# Fitting a minibinder to 4a-hydroxytetrahydrobiopterin dehydratase

The binder covers a patch of 4a-hydroxytetrahydrobiopterin dehydratase made of a helix, a short strand and their adjoining loops. Alanine, proline, leucine and valine give this surface a nonpolar center, bordered by aspartates, an asparagine and exposed backbone. All structures here are predicted, and every effect on binding is a computed judgment rather than a measurement.

Target sequence: MRNAATGSTKRSIRAETAAGTTATSGDEHVALHEKRCVPCEGGVPPLTADEQAPLLAELNDDWNVVSDHHLERTWGFDDFAAAIEFVNAAGAVCEEQFHHADFDFGWGRAKVTIWTHKIDGLTESDFVLAAKLDQI

Starting binder, 92 residues: GGKSSAEKAAEYRKEIDELKKELAERAKEAGYTGDDWEKYKKEFMNLMLRILRLLYKLAKGKVDINIDEVFRFNEKTNTFEFDESKVKYKNQ

Predicted starting complex, target first:
């Protein structure tokens, strides 16, 4: 599936009813984008690199972990209107999940930065949010 | 449509090989020695995670990886290297 936010919208096919398909696996794996963000309890350590790697493998390849602290991805667009439409859609996902990102956007681009402020680092919910933003 | 499982695996292997080479070259240029693990990890975490991401894809999630064991200092080459022999695959 192509990321409709990275330049031009292609058949996005859609994307949608696949989430309703039962994942039939021996490990009962739930795709990251289908999970819910959960509140973080303070005082727990951030995810280690070993814990991050399998989660990162479920994300779009354009996501990066920066300084072992936050996730970051930049989308490209044709103009400012497309960028702000993406930011509004992504913001709605953040509100629905009660897990929020920082946005830095302008003409033709939007950068999303995600970390869990309470522990000053990364939790599974940061990766869940990133995976949901990949579905936009 | 899409690529066969064998074709995807070949692509992942090629990308891993390229990232290993980039990591080794940059680590060598940085001059890190075996005592510099924390500096190496901090500087190269993104490349290391890109390699690990591909390993998880290649193994379809059936791996157990300890970053401290797979990115290790090789005294013969005097560089940090990715040592895939330390990756533990989950069978069954």
């Amino acid at each position: 599936m192509r990321n409709a936010a990275t330049g031009s919208t292609k058949r996005s096919i859609r994307a949608e009813t696949a989430a309703g398909t039962t994942a039939t696996s021996g490990d009962e794996h739930v795709a990251l984008h289908e999970k819910r963000c959960v509140p973080c309890e303070g005082g727990v350590p951030p995810l280690t690199a070993d814990e991050q790697a399998p989660l990162l493998a479920e994300l779009n390849d354009d996501w990066n972990v920066v300084s072992d602290h936050h996730l970051e991805r930049t989308w490209g667009f044709d103009d400012f209107a497309a960028a702000i439409e993406f930011v509004n859609a992504a913001g709605a996902v953040c509100e629905e999940q009660f897990h929020h990102a920082d946005f830095d956007f302008g003409w033709g681009r939007a950068k999303v930065t995600i970390w869990t402020h309470k522990i000053d680092g990364l939790t599974e919910s940061d990766f869940v949010l990133a995976a949901k933003l990949d579905q936009i | 449509g899409g690529k066969s499982s064998a074709e995807k695996a070949a692509e992942y292997r090629k990308e891993i090989d390229e990232l290993k080479k980039e990591l080794a070259e940059r680590a060598k240029e940085a001059g890190y020695t075996g005592d510099d693990w924390e500096k190496y990890k901090k500087e190269f975490m993104n490349l290391m995670l890109r390699i690990l991401r591909l390993l998880y894809k290649l193994a379809k999630g059936k791996v157990d990886i300890n970053i401290d064991e797979v990115f290790r200092f090789n005294e013969k080459t005097n560089t940090f290297e990715f040592d895939e022999s330390k990756v533990k695959y989950k069978n069954q």

The binder engages mainly through its second helix. Its M45, L49, L52 and Y56 rest on the target helix, while its N46, R53, K57 and loop residue I67 supply polar contacts. Each mutant is made from the running best, initially the starting design, and compared with it. Mutations always refer to binder positions.

## 1. Y56E

Y56E is predicted to impair binding severely. The binder's tyrosine lies against target A53 and P54, and with glutamate the complex can no longer be modelled reliably. A likely reason is that a short, charged side chain cannot replace a broad ring on this nonpolar surface.

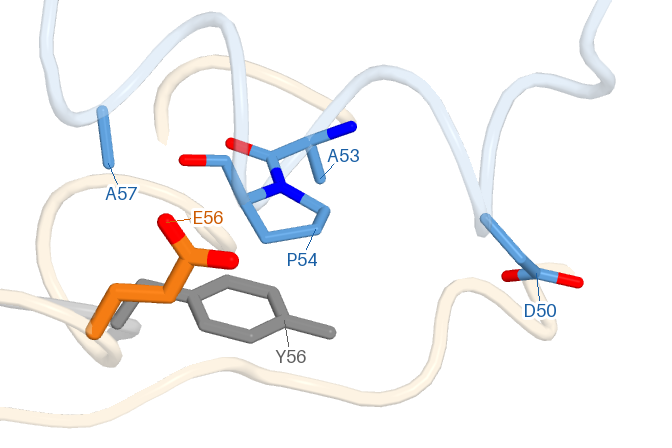
Y56E overlaid on the earlier pose, with the old side chain gray, the new one orange and target D50, A53, P54 and A57 blue. Each close-up shows one of several predicted models, with close polar atoms joined by dashes; the description keeps to bonds found in a majority of the models.

## 2. N46V

N46V is computed to be unfavorable. The binder's asparagine touches target N64 and hydrogen-bonds to it. Valine has no polar side-chain group to continue that bond and is less suited to a helix, and either could explain why the mutant's placement is uncertain.

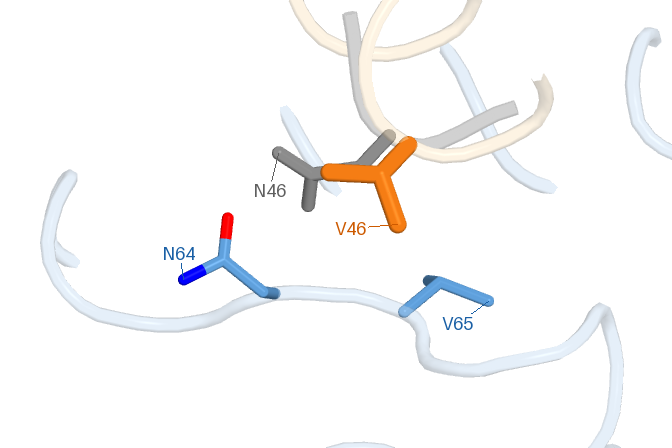
N46V beside target N64 and V65.

## 3. L52I/R53E

L52I/R53E brings a large predicted loss, leaving no dependable binding geometry. In the running best, binder L52 touches target A53, while binder R53 lies across target L56 and A57 and hydrogen-bonds to the backbone of D61. Glutamate would remove that donor and bring negative charge toward an aspartate. Isoleucine also changes the packing shape, however, so neither mutation can be blamed alone.

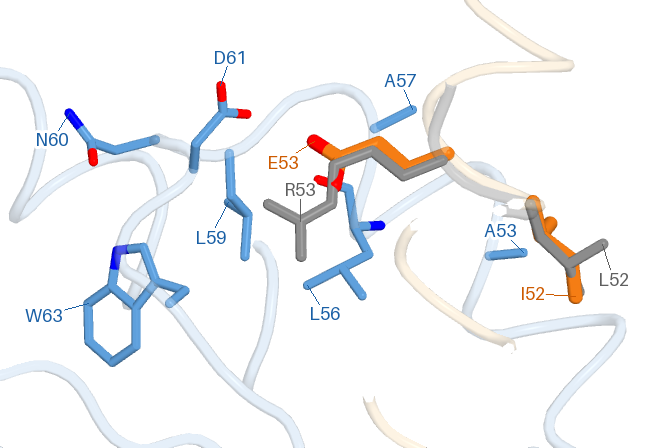
L52I/R53E overlaid on the earlier pose near target A53, L56, A57 and D61.

## 4. L49W

L49W underperforms badly in silico. The binder's leucine sits between the target's helix and strand, contacting A49, A53, L56 and V65. The tryptophan mutant finds no convincing fit, probably because its rigid double ring is too bulky for that space.

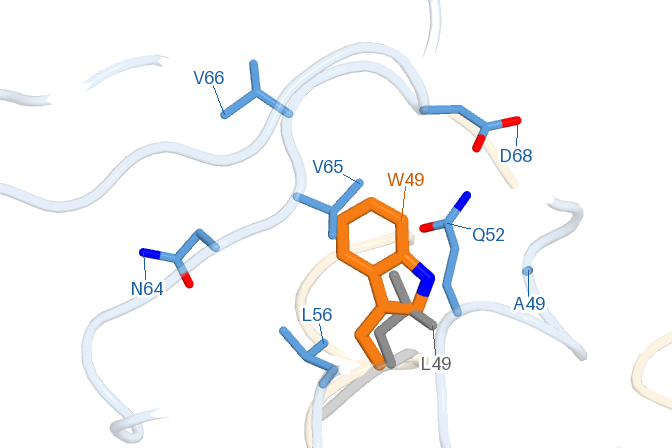
L49W overlaid on the earlier pose among target A49, Q52, L56 and V65.

## 5. Y56I

Y56I is expected to hurt considerably. Isoleucine is hydrophobic, yet the binder's position on the target becomes uncertain. Covering target A53 and P54 seems to require more than nonpolar character, perhaps the reach and flat face of a ring.

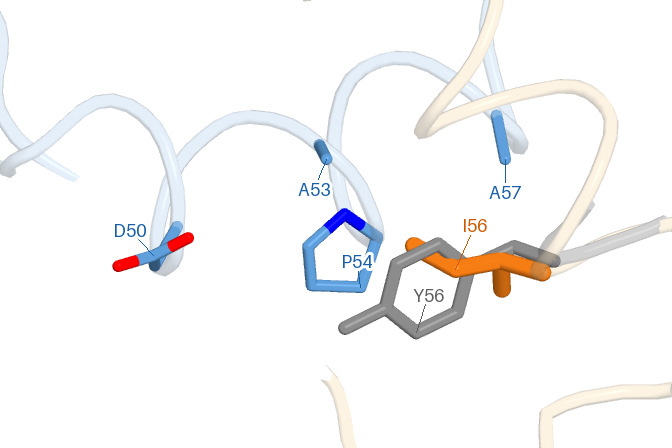
Y56I overlaid on the earlier pose beside target A53 and P54.

## 6. M45T/K57R

M45T/K57R is predicted to improve binding and becomes the running best. Threonine gives up methionine's contact with target A49 and has no consistent partner in this model. Arginine keeps lysine's packing on target A57 and its salt bridge to D61, and adds hydrogen bonds to the backbone of target A57 and L59. Its guanidinium group can donate in several directions, a plausible source of the gain, although the mutations are not tested separately.

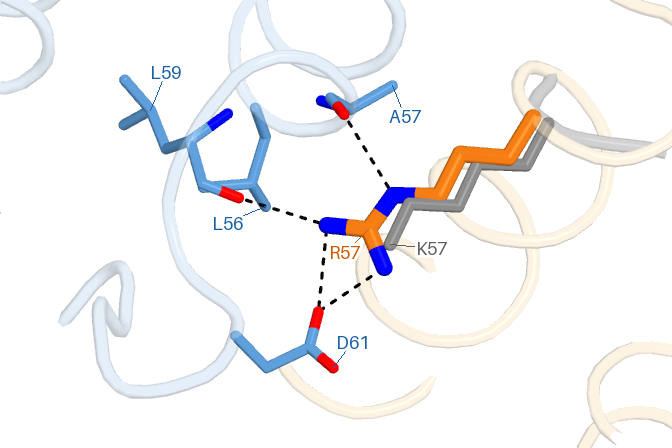
K57R with target L56, A57, L59 and D61.

## 7. Y56R/N66S

Y56R/N66S is computed to be strongly unfavorable, and its docking is unresolved. It replaces the ring on target A53 and P54 with a flexible, charged chain, and shortens a binder loop residue that only grazes target D50. The earlier results at binder position 56 make the lost ring the likelier cause, but serine may contribute.

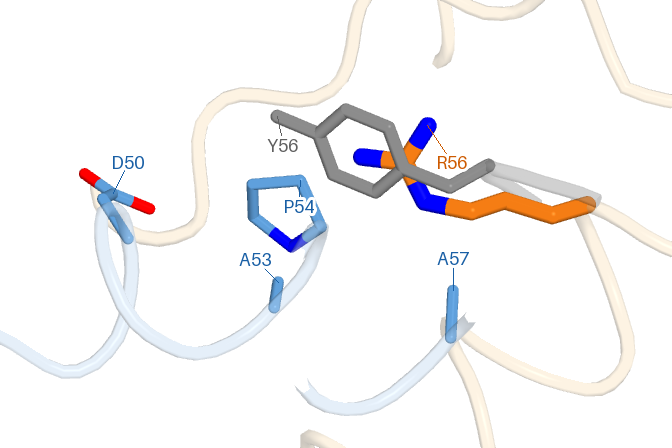
Y56R beside target D50, A53, P54 and A57.

## 8. K41Y

K41Y gives a steep predicted loss. Binder K41 has no persistent target contact at this stage, yet the tyrosine mutant cannot be placed with confidence. The contacts do not explain this result.

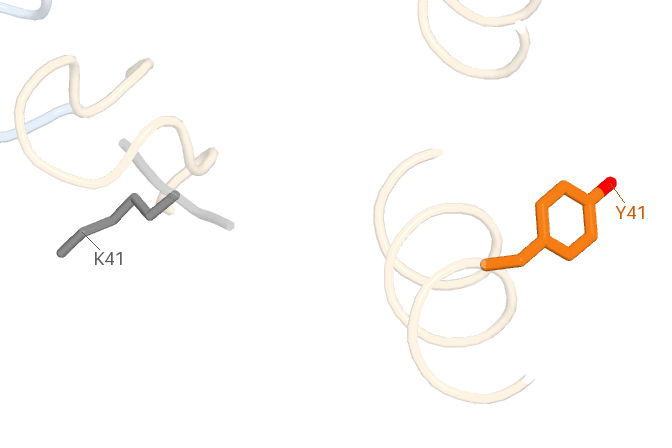
K41Y overlaid on the earlier pose, with no target residue near enough to draw.

## 9. Y56L

Y56L is predicted to impair binding sharply, again without a trustworthy model of the complex. Leucine suits a helix better than isoleucine does, so poor helix propensity is unlikely to be the whole explanation for mutant 5. Both results suggest that an aliphatic side chain covers target A53 and P54 less well than tyrosine.

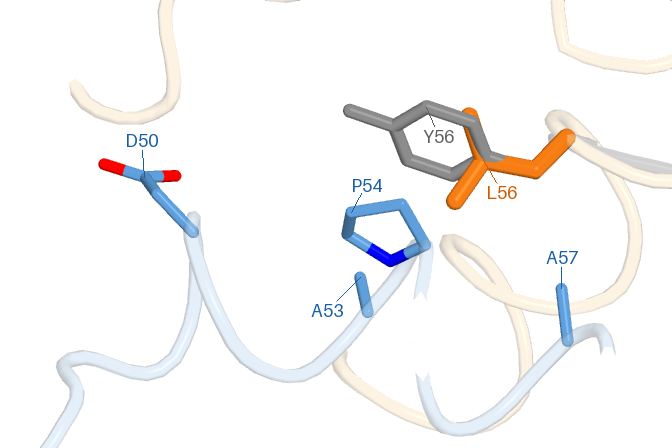
Y56L overlaid on the earlier pose next to target A53 and P54.

## 10. I65L

I65L outperforms the running best in silico and is carried forward. In the binder's loop, isoleucine only brushes target D50, whereas leucine settles against target P54. Moving the branch point outward apparently lets the side chain reach a nonpolar partner. The gain comes even though binder R53 loses a hydrogen bond to the backbone of target W63, and binder Y56 loses contact with target A53.

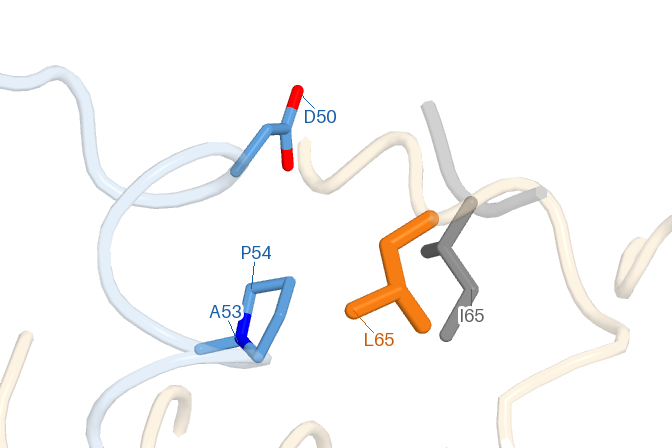
I65L near target D50, A53 and P54.

## 11. T45P/R57K

T45P/R57K is expected to hurt greatly, and no reliable arrangement emerges. Binder T45 by now touches target D68, and proline, which lacks a backbone NH, would tend to distort the helix there. Lysine may also forfeit arginine's hydrogen bonds to the backbone of target A57 and L59. The two effects cannot be separated.

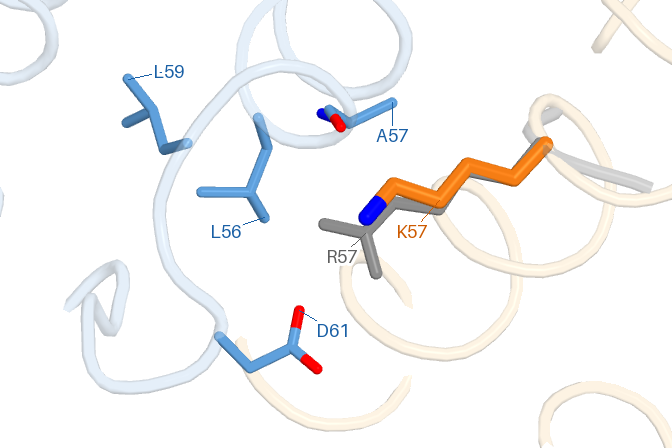
R57K overlaid on the earlier pose near target L56, A57, L59 and D61.

## 12. R50K

R50K is a predicted gain and becomes the running best. The binder's arginine makes only glancing contact with target N64, while lysine hydrogen-bonds to it. The charge is unchanged, so the benefit may come from better placement of the donor.

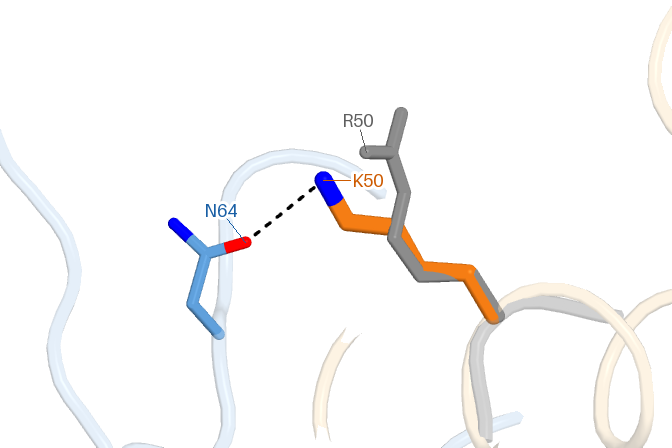
R50K beside target N64.

## 13. L49M/K50R/I67H

L49M/K50R/I67H is computed to be favorable, and all three mutations are kept. Binder L49 in the running best contacts target A49, Q52, A53 and V65; methionine retains these and also reaches target L56. Restoring arginine at binder position 50 gives up the hydrogen bond to target N64. Binder H67 preserves isoleucine's contact with target A49 and its backbone hydrogen bond to D50, but no longer packs against that aspartate.

Contacts shift elsewhere too. Binder K41 gains a salt bridge to target D68, binder T45 meets target V65 and V66, and binder E15 no longer lies near the like-charged target D61. Binder N46 loses a hydrogen bond to the backbone of target V65, and binder L52 leaves target A53. This mutant alone cannot show which mutation is responsible.

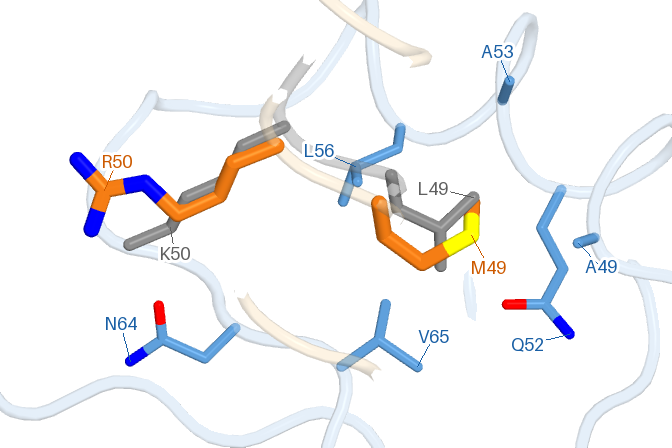
L49M and K50R with target A49, Q52, A53, L56, N64 and V65.

## 14. M49L

M49L produces a large predicted loss. Leucine keeps methionine's other contacts but loses target L56. The salt bridge from binder K41 to target D68 also disappears, as does the packing of binder T45 on target V65 and V66. This single reversion shows that methionine matters in the current background. Its flexible, unbranched chain may fit between helix and strand in a way that lets neighboring binder residues approach.

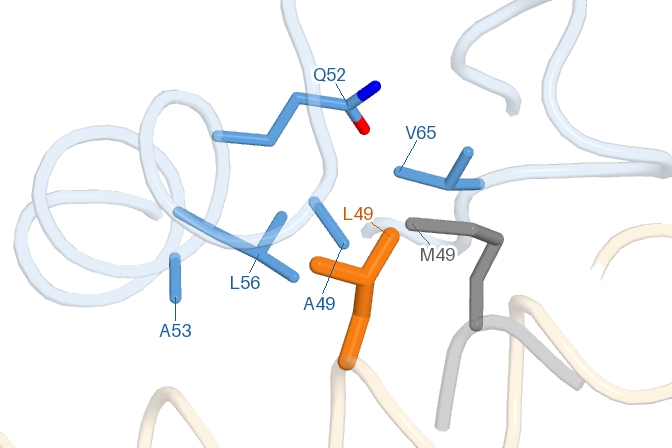
M49L among target A49, Q52, A53, L56 and V65.

## 15. Y56F

Y56F underperforms in silico. Phenylalanine preserves tyrosine's contacts, now with target P54 and A57, and binder L65 gains contact with target D50. Farther away, binder K41 loses its salt bridge to target D68 and binder T45 loses target V66. The ring appears sufficient to hold the binder in place, but the local contacts do not explain why the hydroxyl helps.

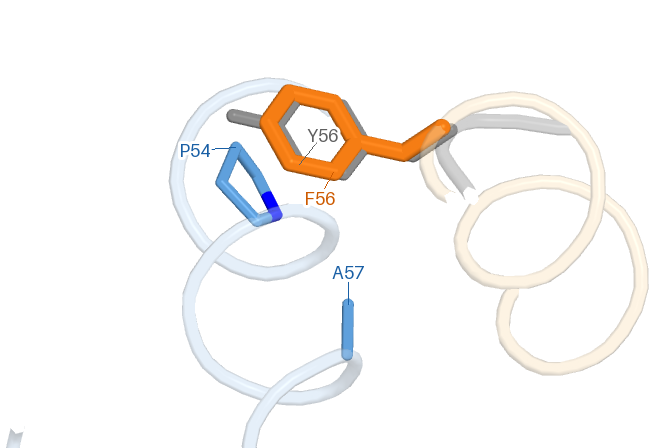
Y56F against target P54 and A57.

## 16. T45P/L65N/H67F

T45P/L65N/H67F is predicted to impair binding heavily, with no credible docking. Binder T45 runs along target V65 through D68 and hydrogen-bonds to the backbone of D68. Binder L65 now only skims target D50 and A53, while binder H67 touches target A49 and bonds through its backbone to D50. Proline is a suspect because it could bend the helix and lacks threonine's hydroxyl, but the loop mutations may share the blame.

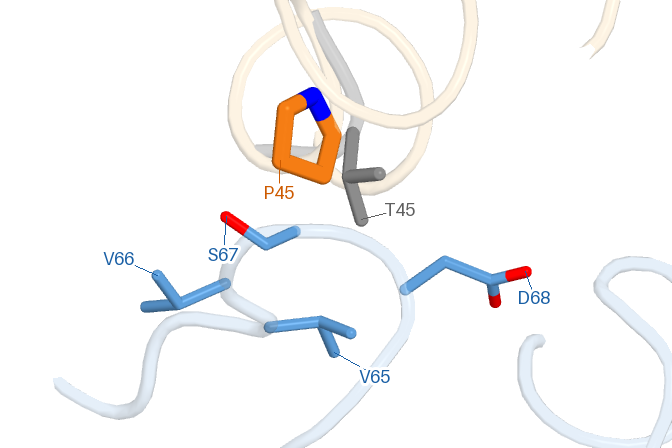
T45P overlaid on the earlier pose along target V65, V66, S67 and D68.

## The resulting design

The overall best is mutant 13, which carries M45T/L49M/K57R/I65L/H67 in place of the original residues, the last arising from I67H. It has a confidently modelled interface and is predicted to bind much better than the starting design.

Final sequence: GGKSSAEKAAEYRKEIDELKKELAERAKEAGYTGDDWEKYKKEFTNLMMRILRLLYRLAKGKVDLNHDEVFRFNEKTNTFEFDESKVKYKNQ

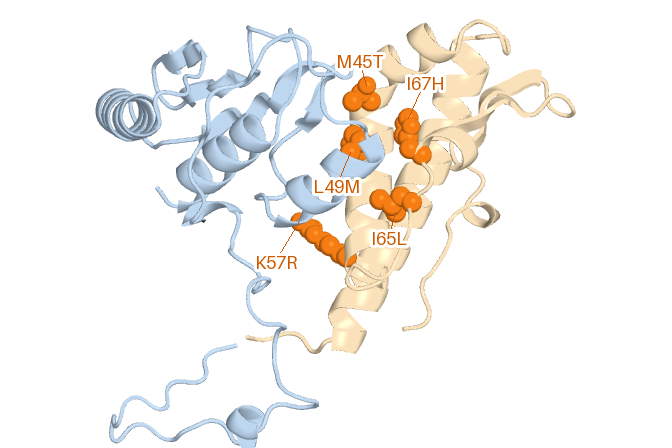
The final complex, with the target pale blue, the binder pale orange and side chains that differ from the start as orange spheres.

## What this target wants

At the nonpolar center, the predictions favor methionine at binder position 49, reaching target L56 and V65, and tyrosine at binder position 56, covering target P54 and A57. Around them, they favor hydrogen-bonding side chains: binder N46 beside target N64, binder T45 along the strand, and binder K41 and R57 paired with target D68 and D61, respectively. The best model also lays binder R53 across target L56 and A57, and ties the backbone of binder N66 and H67 to target D50. Leucine is preferred to isoleucine at binder position 65, while the lysine bond from binder position 50 appears dispensable.

The predictions argue against tryptophan at binder position 49, nonaromatic residues at 56, valine at 46 and tyrosine at 41. Proline at binder position 45 and glutamate at 53 also look risky, although both appear only alongside other mutations.